Designing a nanobody against a blue-light sensor domain

The target is a protein of the sensors of blue-light using FAD superfamily, from Alphaproteobacteria: MHRLVYFSNANLDLNLSAIEGMVEMSAERNRPRRISGALLYNGLNFLQILEGPRQALTPLYLQIRMDSRHSGVVKLVHERISMRSFPDWGMKLVCGAPEYVAVARETAPREGGLSAMVDGFFSVGQAAAFAEHR

The starting nanobody, numbered sequentially along its chain, is: QVQLVESGGGLVQAGGSLRLSCAASGYISSIFAMGWFRQAPGKEREGVAAMFASTGATLYADSVKGRFTISRDKGKNTVYLQMDSLKPEDTATYYCAAMLYSSSRDDAVQWGQGTQVTVSS

Here is the predicted structure of the unmutated complex.
């Protein structure tokens, strides 16, 4: 069982409905491959957490690098894990827009370290969205 | 613009230790994570360790767990990579990286210039 985390810039032409559809299609693709995880979206960037067999994650990551819906893809880590943090097969969307802040907290990973990573990703985006102009 | 300055590389015998540092300057409020990557000749650049700026959450590559530790000085916007129990396989150019909240850049990541680490037997 492995975990892969990557970071990228989201294509600015994407609206939320398109991202929701993308995640649903990813969930359908991922379930038979025994892949689960979350796609985090802060309005400008993606952070994606993928959990599954190495043989499934490696080719999926290559496909992700070629996807035109984002750019500047960087793999932060690939690690062995003993237990999934996202127990549902497929993919979950975690969005940092105001209407999704509560959903982000409800779907946070069960491991405390991953919860801190999720909070860290949204703290910058949330601060920028709500910063007062001076 | 964010600027990254690495230091601390060098030549060390197997089993030895080194500490890399990376100082960030410029528009640092856009950095939500910093980390270390490495690249050996003829190989692809690989992630080694990362830390999220606001929460301090860390990620490590399997090949370095238990030997390498990422840490930070929040007051100076500096991250460190403590590398213990070094092996010849750790020989590479090590790059500091900053993951940015910004759509104005060509890439998602700002890279440092790199520092060489050479581990001899």
């Amino acid at each position: 069982m492995h975990r892969l985390v990557y970071f990228s810039n989201a294509n600015l032409d994407l609206n939320l409905s398109a991202i929701e559809g993308m995640v649903e299609m990813s969930a359908e693709r991922n379930r038979p491959r025994r892949i689960s995880g979350a796609l985090l979206y802060n309005g400008l960037n993606f952070l994606q957490i993928l959990e599954g067999p190495r043989q499934a994650l490696t080719p999926l990551y290559l496909q992700i690098r070629m996807d035109s819906r984002h750019s500047g893809v960087v793999k932060l880590v690939h690690e062995r894990i003993s237990m999934r943090s996202f127990p549902d097969w497929g993919m979950k969307l975690v969005c940092g827009a105001p209407e999704y802040v509560a959903v982000a907290r409800e779907t946070a990973p069960r491991e405390g370290g991953l919860s801190a990573m999720v909070d860290g990703f949204f703290s910058v985006g949330q601060a920028a969205a709500f910063a007062e102009h001076r | 613009q964010v600027q990254l300055v690495e230091s601390g590389g060098g030549l060390v015998q197997a089993g030895g230790s080194l500490r890399l540092s990376c100082a960030a300057s410029g528009y640092i409020s856009s950095i939500f994570a910093m980390g270390w990557f490495r690249q050996a000749p003829g190989k692809e650049r690989e992630g080694v360790a990362a830390m999220f700026a606001s929460t301090g959450a860390t990620l490590y590559a399997d090949s370095v767990k238990g030997r390498f530790t990422i840490s930070r000085d929040k007051g100076k916007n500096t991250v460190y990579l403590q590398m213990d129990s070094l092996k010849p396989e750790d020989t590479a150019t090590y790059y500091c990286a900053a993951m940015l909240y910004s759509s104005s850049r060509d890439d998602a990541v700002q890279w440092g210039q790199g520092t060489q680490v050479t581990v001899s037997s």

Every structure and every verdict on binding here is predicted, not measured.

Would changing the binder's tyrosine 101 to methionine, in CDR3, be a step backward? Yes, predicted binding worsens against the starting design, the first parent. Methionine keeps the target's Asn42, Val124 and Gly125 and reaches Asn45, but loses Leu44 and Ala128. The binder's Leu100 also loses its backbone hydrogen bond to Asn45, so the flat ring may help position the loop.

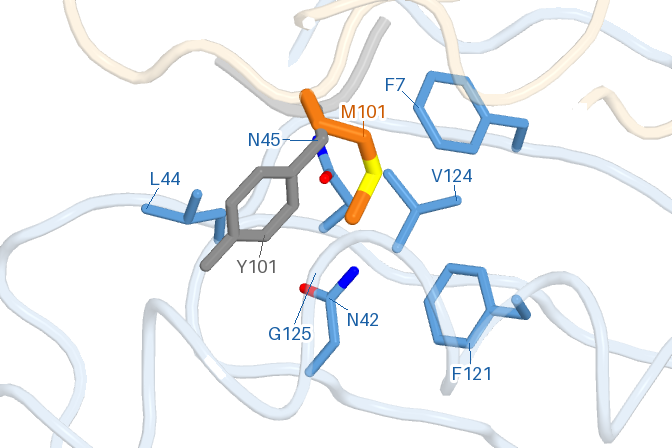
Tyrosine 101 to methionine near the target's Asn42, Leu44 and Val124, with the old side chain gray, the new one orange and target residues blue. The close-ups each come from a single predicted structure, whose polar contacts are dashed; some don't hold up in repeat predictions, and the text doesn't count them.

Does phenylalanine 52 to alanine, in CDR2, lose or gain affinity relative to the parent? It gains predicted affinity and becomes the parent. Alanine gives up the target's Leu47 but keeps Met117, while the binder's Phe32 shifts from the target's Val124 to Met117 and Gly120. Removing the bulky ring probably lets the nanobody settle against this helix.

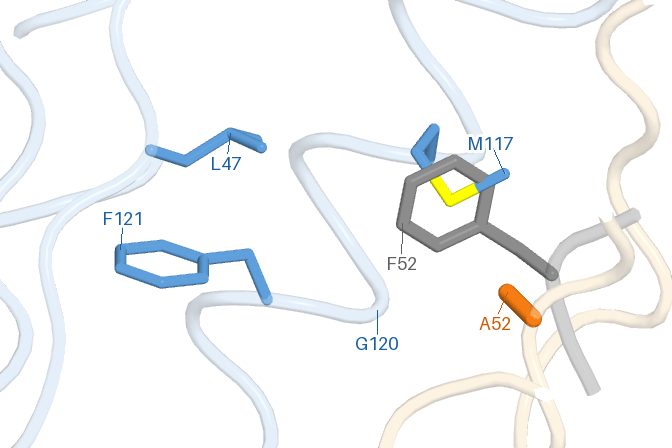
Phenylalanine 52 to alanine beside the target's Leu47 and Met117.

How would you rate alanine 50 to aspartate and alanine 57 to proline in CDR2, with serine 103 to glutamate in CDR3? They hurt badly in the prediction, leaving no reliable binding mode. Both alanines lie by the target's Met117, and Ser103 grazes its Leu12 and Leu44. Charges may suit these greasy surfaces poorly, and proline may distort the loop, but the effects cannot be separated.

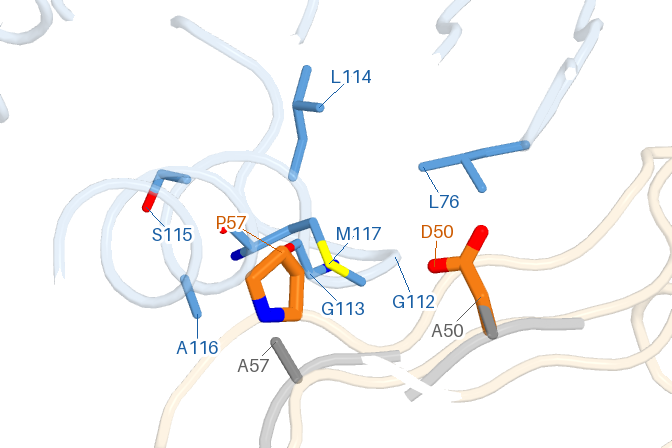
Alanine 57 to proline and alanine 50 to aspartate, overlaid on the parent's pose near the target's Leu76, Ala116 and Met117.

Would phenylalanine 32 to leucine in CDR1, alanine 57 to threonine and arginine 105 to lysine in CDR3 set the binder back? Yes, a long way, with no convincing complex predicted. In the parent, Phe32 rests on the target's Phe7, Met117, Gly120 and Phe121, Ala57 sits against Ala116, and Arg105 makes a backbone hydrogen bond with Ser71. No single mutation can be blamed.

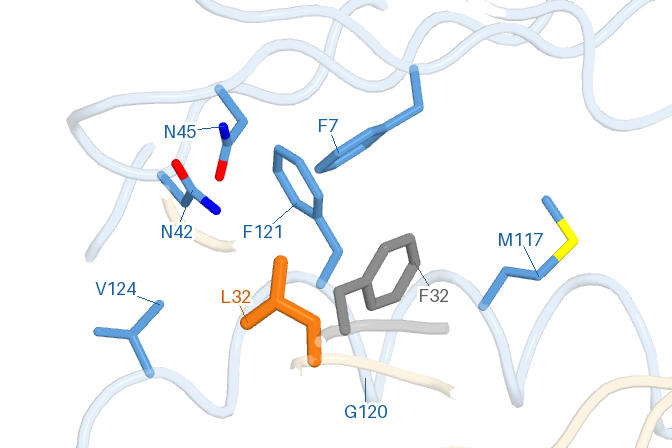
Phenylalanine 32 to leucine near the target's Phe7, Met117 and Phe121.

Could you tell me whether tyrosine 101 to phenylalanine loses or gains affinity? It is predicted to lose affinity. The ring still meets the target's Phe121 and Val124, but without the hydroxyl it cannot keep this parent's hydrogen bond to the Gly120 backbone. A salt bridge from the binder's Asp62 to the target's Arg80 also goes. A ring alone seems insufficient here.

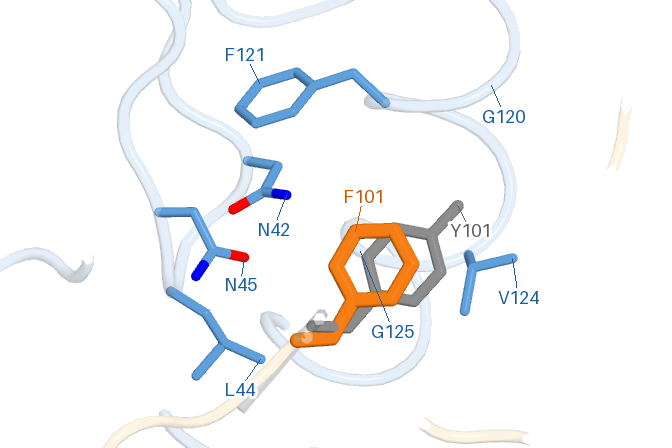
Tyrosine 101 to phenylalanine near the target's Gly120, Phe121 and Val124.

Does aspartate 107 to phenylalanine, in CDR3, help, hurt or make no difference? It hurts greatly, as the prediction no longer places the binder with confidence. Aspartate only brushes the target's Asn9, so contacts do not explain the loss. The loop's own shape may depend on it.

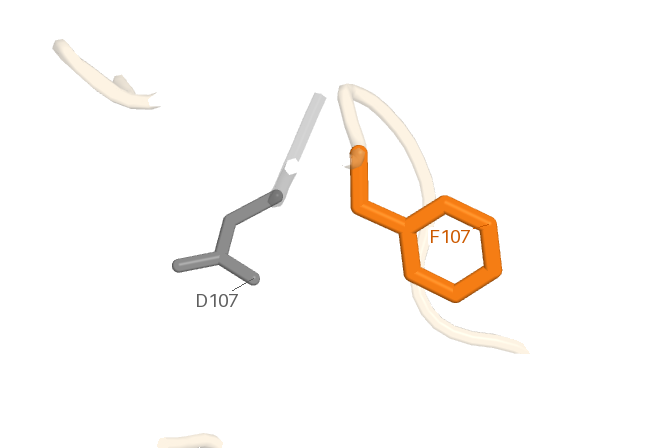
Aspartate 107 to phenylalanine, with no target residue near enough to draw.

Would serine 54 to leucine, in CDR2, be a step backward? Yes, a large one, and no dependable complex is predicted. Serine lightly touches the target's Gly120 and Ser123, a helix surface that probably has little room for a larger, greasy side chain.

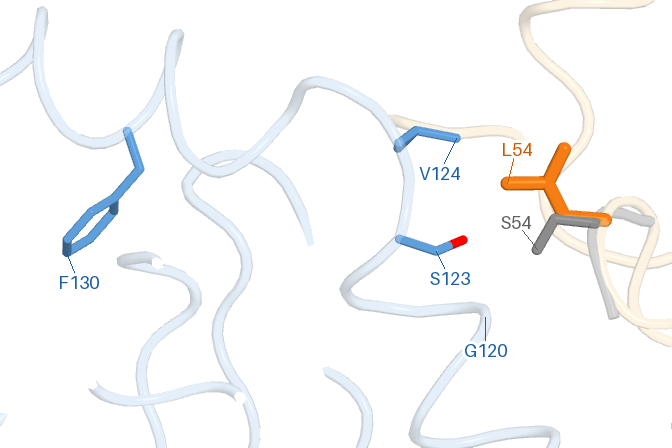
Serine 54 to leucine beside the target's Gly120 and Ser123.

Is affinity lost or gained with alanine 57 to glycine? Predicted affinity rises, and this variant becomes the parent. Alanine presses against the target's Gly113, Ala116 and Met117, whereas glycine only skims them. Less contact does better here, perhaps because losing the methyl group relieves crowding or frees the CDR2 backbone.

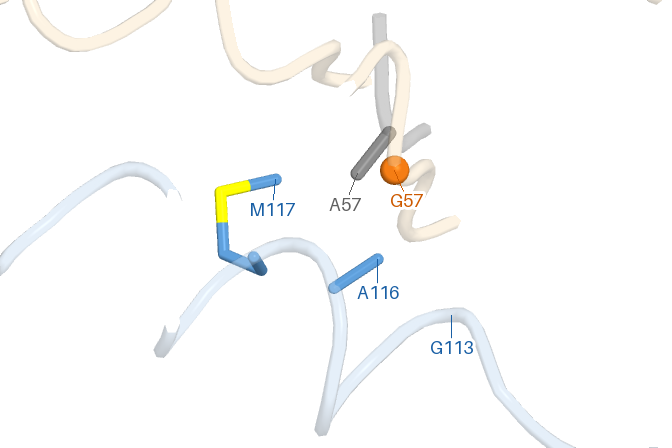
Alanine 57 to glycine facing the target's Gly113, Ala116 and Met117.

What is your rating of alanine 52 to valine? It hurts predicted binding. Valine still meets the target's Met117, but the binder's Phe32, Thr55 and Leu59 lose the target's Leu47, Asp119 and Leu114, respectively. The binder's Asp62 gains a hydrogen bond but also nears the like-charged Glu79 of the target. The extra bulk seems to nudge the interface out of place.

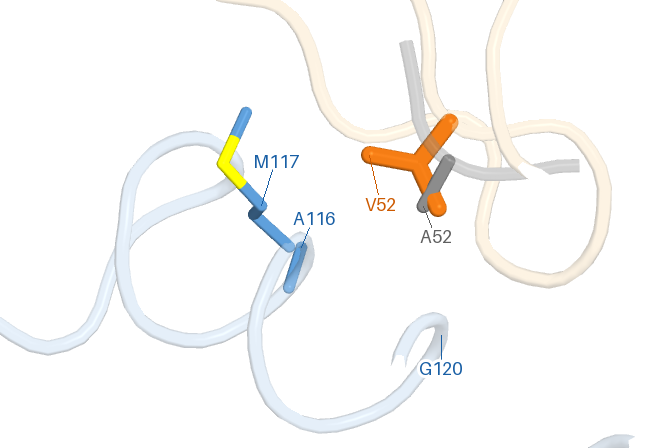
Alanine 52 to valine near the target's Ala116, Met117 and Gly120.

Would alanine 52 to methionine move the design backward? Yes, predicted binding worsens sharply. Contact with the target's Met117 remains, but the binder's Phe32 loses Met117 and Gly120, and its Leu59 loses Leu114. Phenylalanine, valine and methionine all trail alanine, suggesting that a small residue here lets its neighbours reach the target.

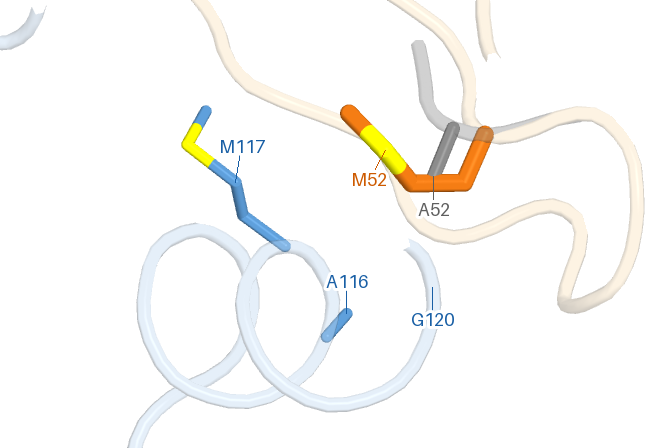
Alanine 52 to methionine near the target's Ala116, Met117 and Gly120.

Do serine 29 to glycine in CDR1, with threonine 55 to serine and glycine 57 to leucine in CDR2, lose or gain affinity? They lose heavily, with no trustworthy fit predicted. The parent's Ser29 barely reaches the target's Val124, while its Thr55 hydrogen-bonds to the Ala116 backbone and leans on Asp119. Leucine may crowd the helix that Gly57 skims, though this trial does not isolate it.

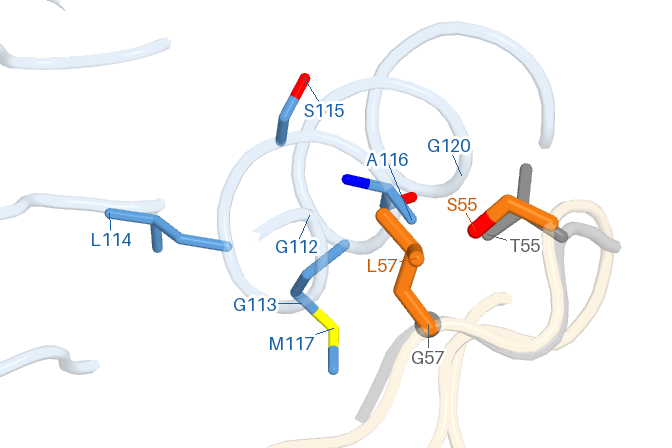
Glycine 57 to leucine and threonine 55 to serine, overlaid on the parent's pose near the target's Gly113, Ala116 and Met117.

Are serine 54 to threonine and leucine 59 to methionine in CDR2, with tyrosine 101 to histidine, helpful, harmful or neutral? They are predicted to be very harmful. Threonine loses serine's hydrogen bond to the target's Ser123, and methionine trades the target's Val5 for Gly113. Histidine gains a hydrogen bond to the target's Asn42 but leaves Leu44, Gly125 and Ala128, and the binder's Leu100 again loses its bond to Asn45. Any of these losses could contribute.

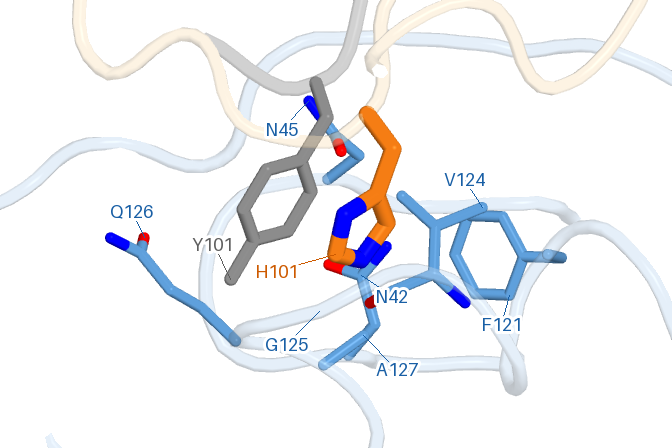
Tyrosine 101 to histidine near the target's Asn42, Val124 and Gln126.

Would phenylalanine 32 to tyrosine, tyrosine 101 to leucine and alanine 108 to proline in CDR3 be a setback? Yes, a severe one, leaving the predicted placement uncertain. The hydroxyl at 32 would enter a greasy site by the target's Phe7, Leu47 and Phe121, leucine removes the ring beside Val124, and proline could bend the loop at Asn9. The blame cannot be divided among them.

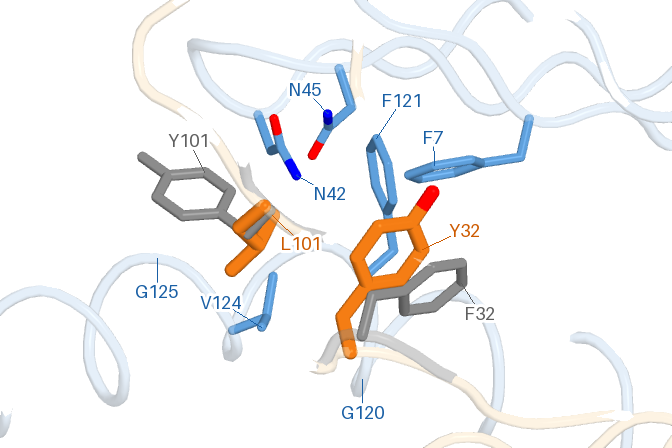
Phenylalanine 32 to tyrosine and tyrosine 101 to leucine, overlaid on the parent's pose near the target's Phe7, Phe121 and Val124.

Which way does affinity go with serine 29 to methionine, threonine 55 to tyrosine and methionine 99 to tyrosine in CDR3? It is expected to fall steeply, as no credible complex emerges. All three add bulk, where Ser29 grazes the target's Val124, Thr55 bonds to Ala116, and Met99 lies on Phe7 and Leu76. Crowding is plausible, but its source is unclear.

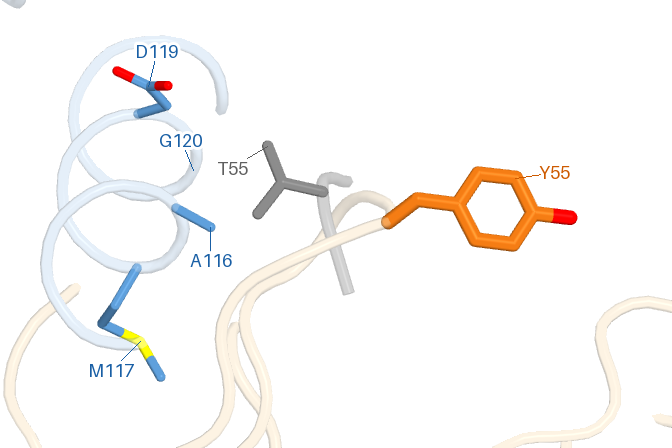
Threonine 55 to tyrosine, overlaid on the parent's pose near the target's Ala116 and Asp119.

How does serine 30 to tyrosine, in CDR1, rate? It is about neutral in the prediction, so the parent stays. Serine hardly touches the target's Val124, whereas tyrosine reaches Ala128 and hydrogen-bonds to Glu132. These new contacts may be too exposed to add much.

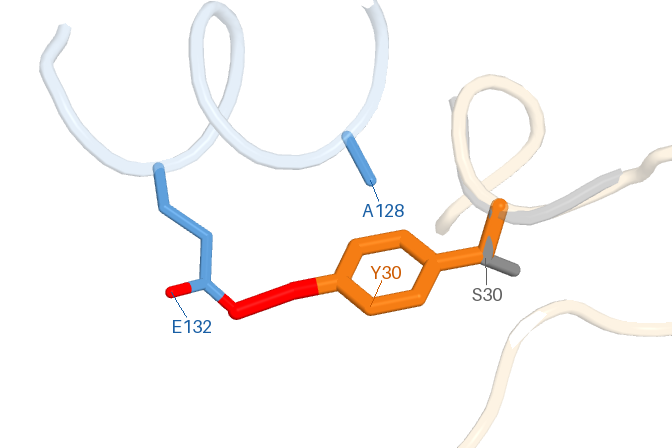
Serine 30 to tyrosine beside the target's Ala128 and Glu132.

Would phenylalanine 32 to leucine and alanine 33 to isoleucine in CDR1, with threonine 58 to tyrosine in CDR2, be a step backward? No, they are a predicted step forward and are kept. Leu32 holds the target's Phe7 and Phe121 and adds Val124, while releasing Leu47, Met117 and Gly120. Where alanine only brushed the target's Met117, Ile33 nestles against it and Leu76, plausibly filling a hydrophobic gap. Tyr58 replaces threonine's faint contacts with packing and a backbone-to-backbone hydrogen bond at the target's Gly112. The credit belongs to the set, especially as Leu32 also appeared in a losing combination.

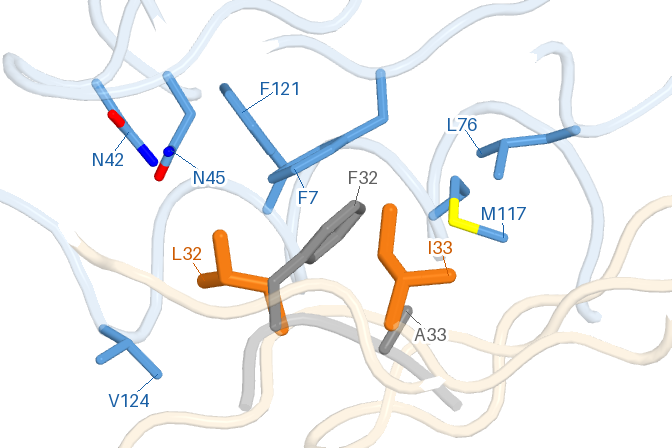
Phenylalanine 32 to leucine and alanine 33 to isoleucine near the target's Phe7, Leu76, Met117 and Phe121.

This variant is the best overall, with a confidently modelled interface and far better predicted binding than the start. It carries Leu32, Ile33, Ala52, Gly57 and Tyr58: QVQLVESGGGLVQAGGSLRLSCAASGYISSILIMGWFRQAPGKEREGVAAMAASTGGYLYADSVKGRFTISRDKGKNTVYLQMDSLKPEDTATYYCAAMLYSSSRDDAVQWGQGTQVTVSS

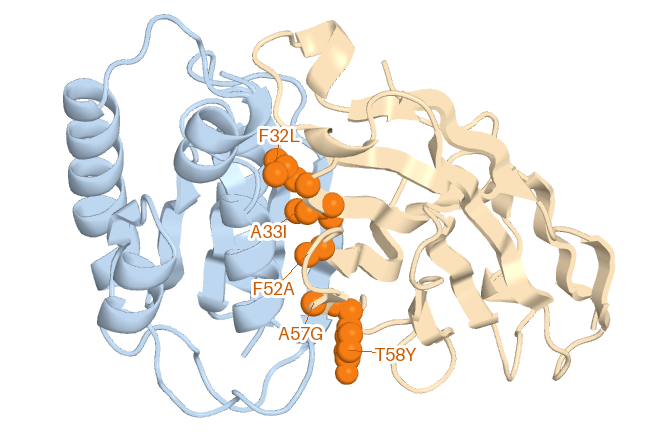
The final complex, with the target pale blue, the binder pale orange and the mutated side chains as orange spheres.

The predictions favor hydrophobic side chains over the target's Phe7, Val74, Leu76, Val77, Met117 and Phe121, supplied by the binder's Leu32, Ile33, Phe37, Leu59, Met99 and Val109. Facing the target's helix from Ala116 to Ser123, they favor small residues: alanine at 52, glycine at 57, and serine at 54 and threonine at 55 for hydrogen bonds. At 101 they prefer tyrosine, with both ring and hydroxyl, beside the target's Asn42, Leu44 and Val124.

Polar contacts complete the modelled interface, though they are not tested individually. The binder's backbone bonds to the target's Gly112 and Asn45, and its framework Glu44 and Lys65 form salt bridges with the target's Arg65 and Glu79.

The predictions argue against added bulk at binder positions 52, 54 and 57, replacing Tyr101, and putting phenylalanine at 107. Charges beside the greasy patch look risky, on weaker evidence. Overall, they favor a close fit against the helix over simply adding contacts.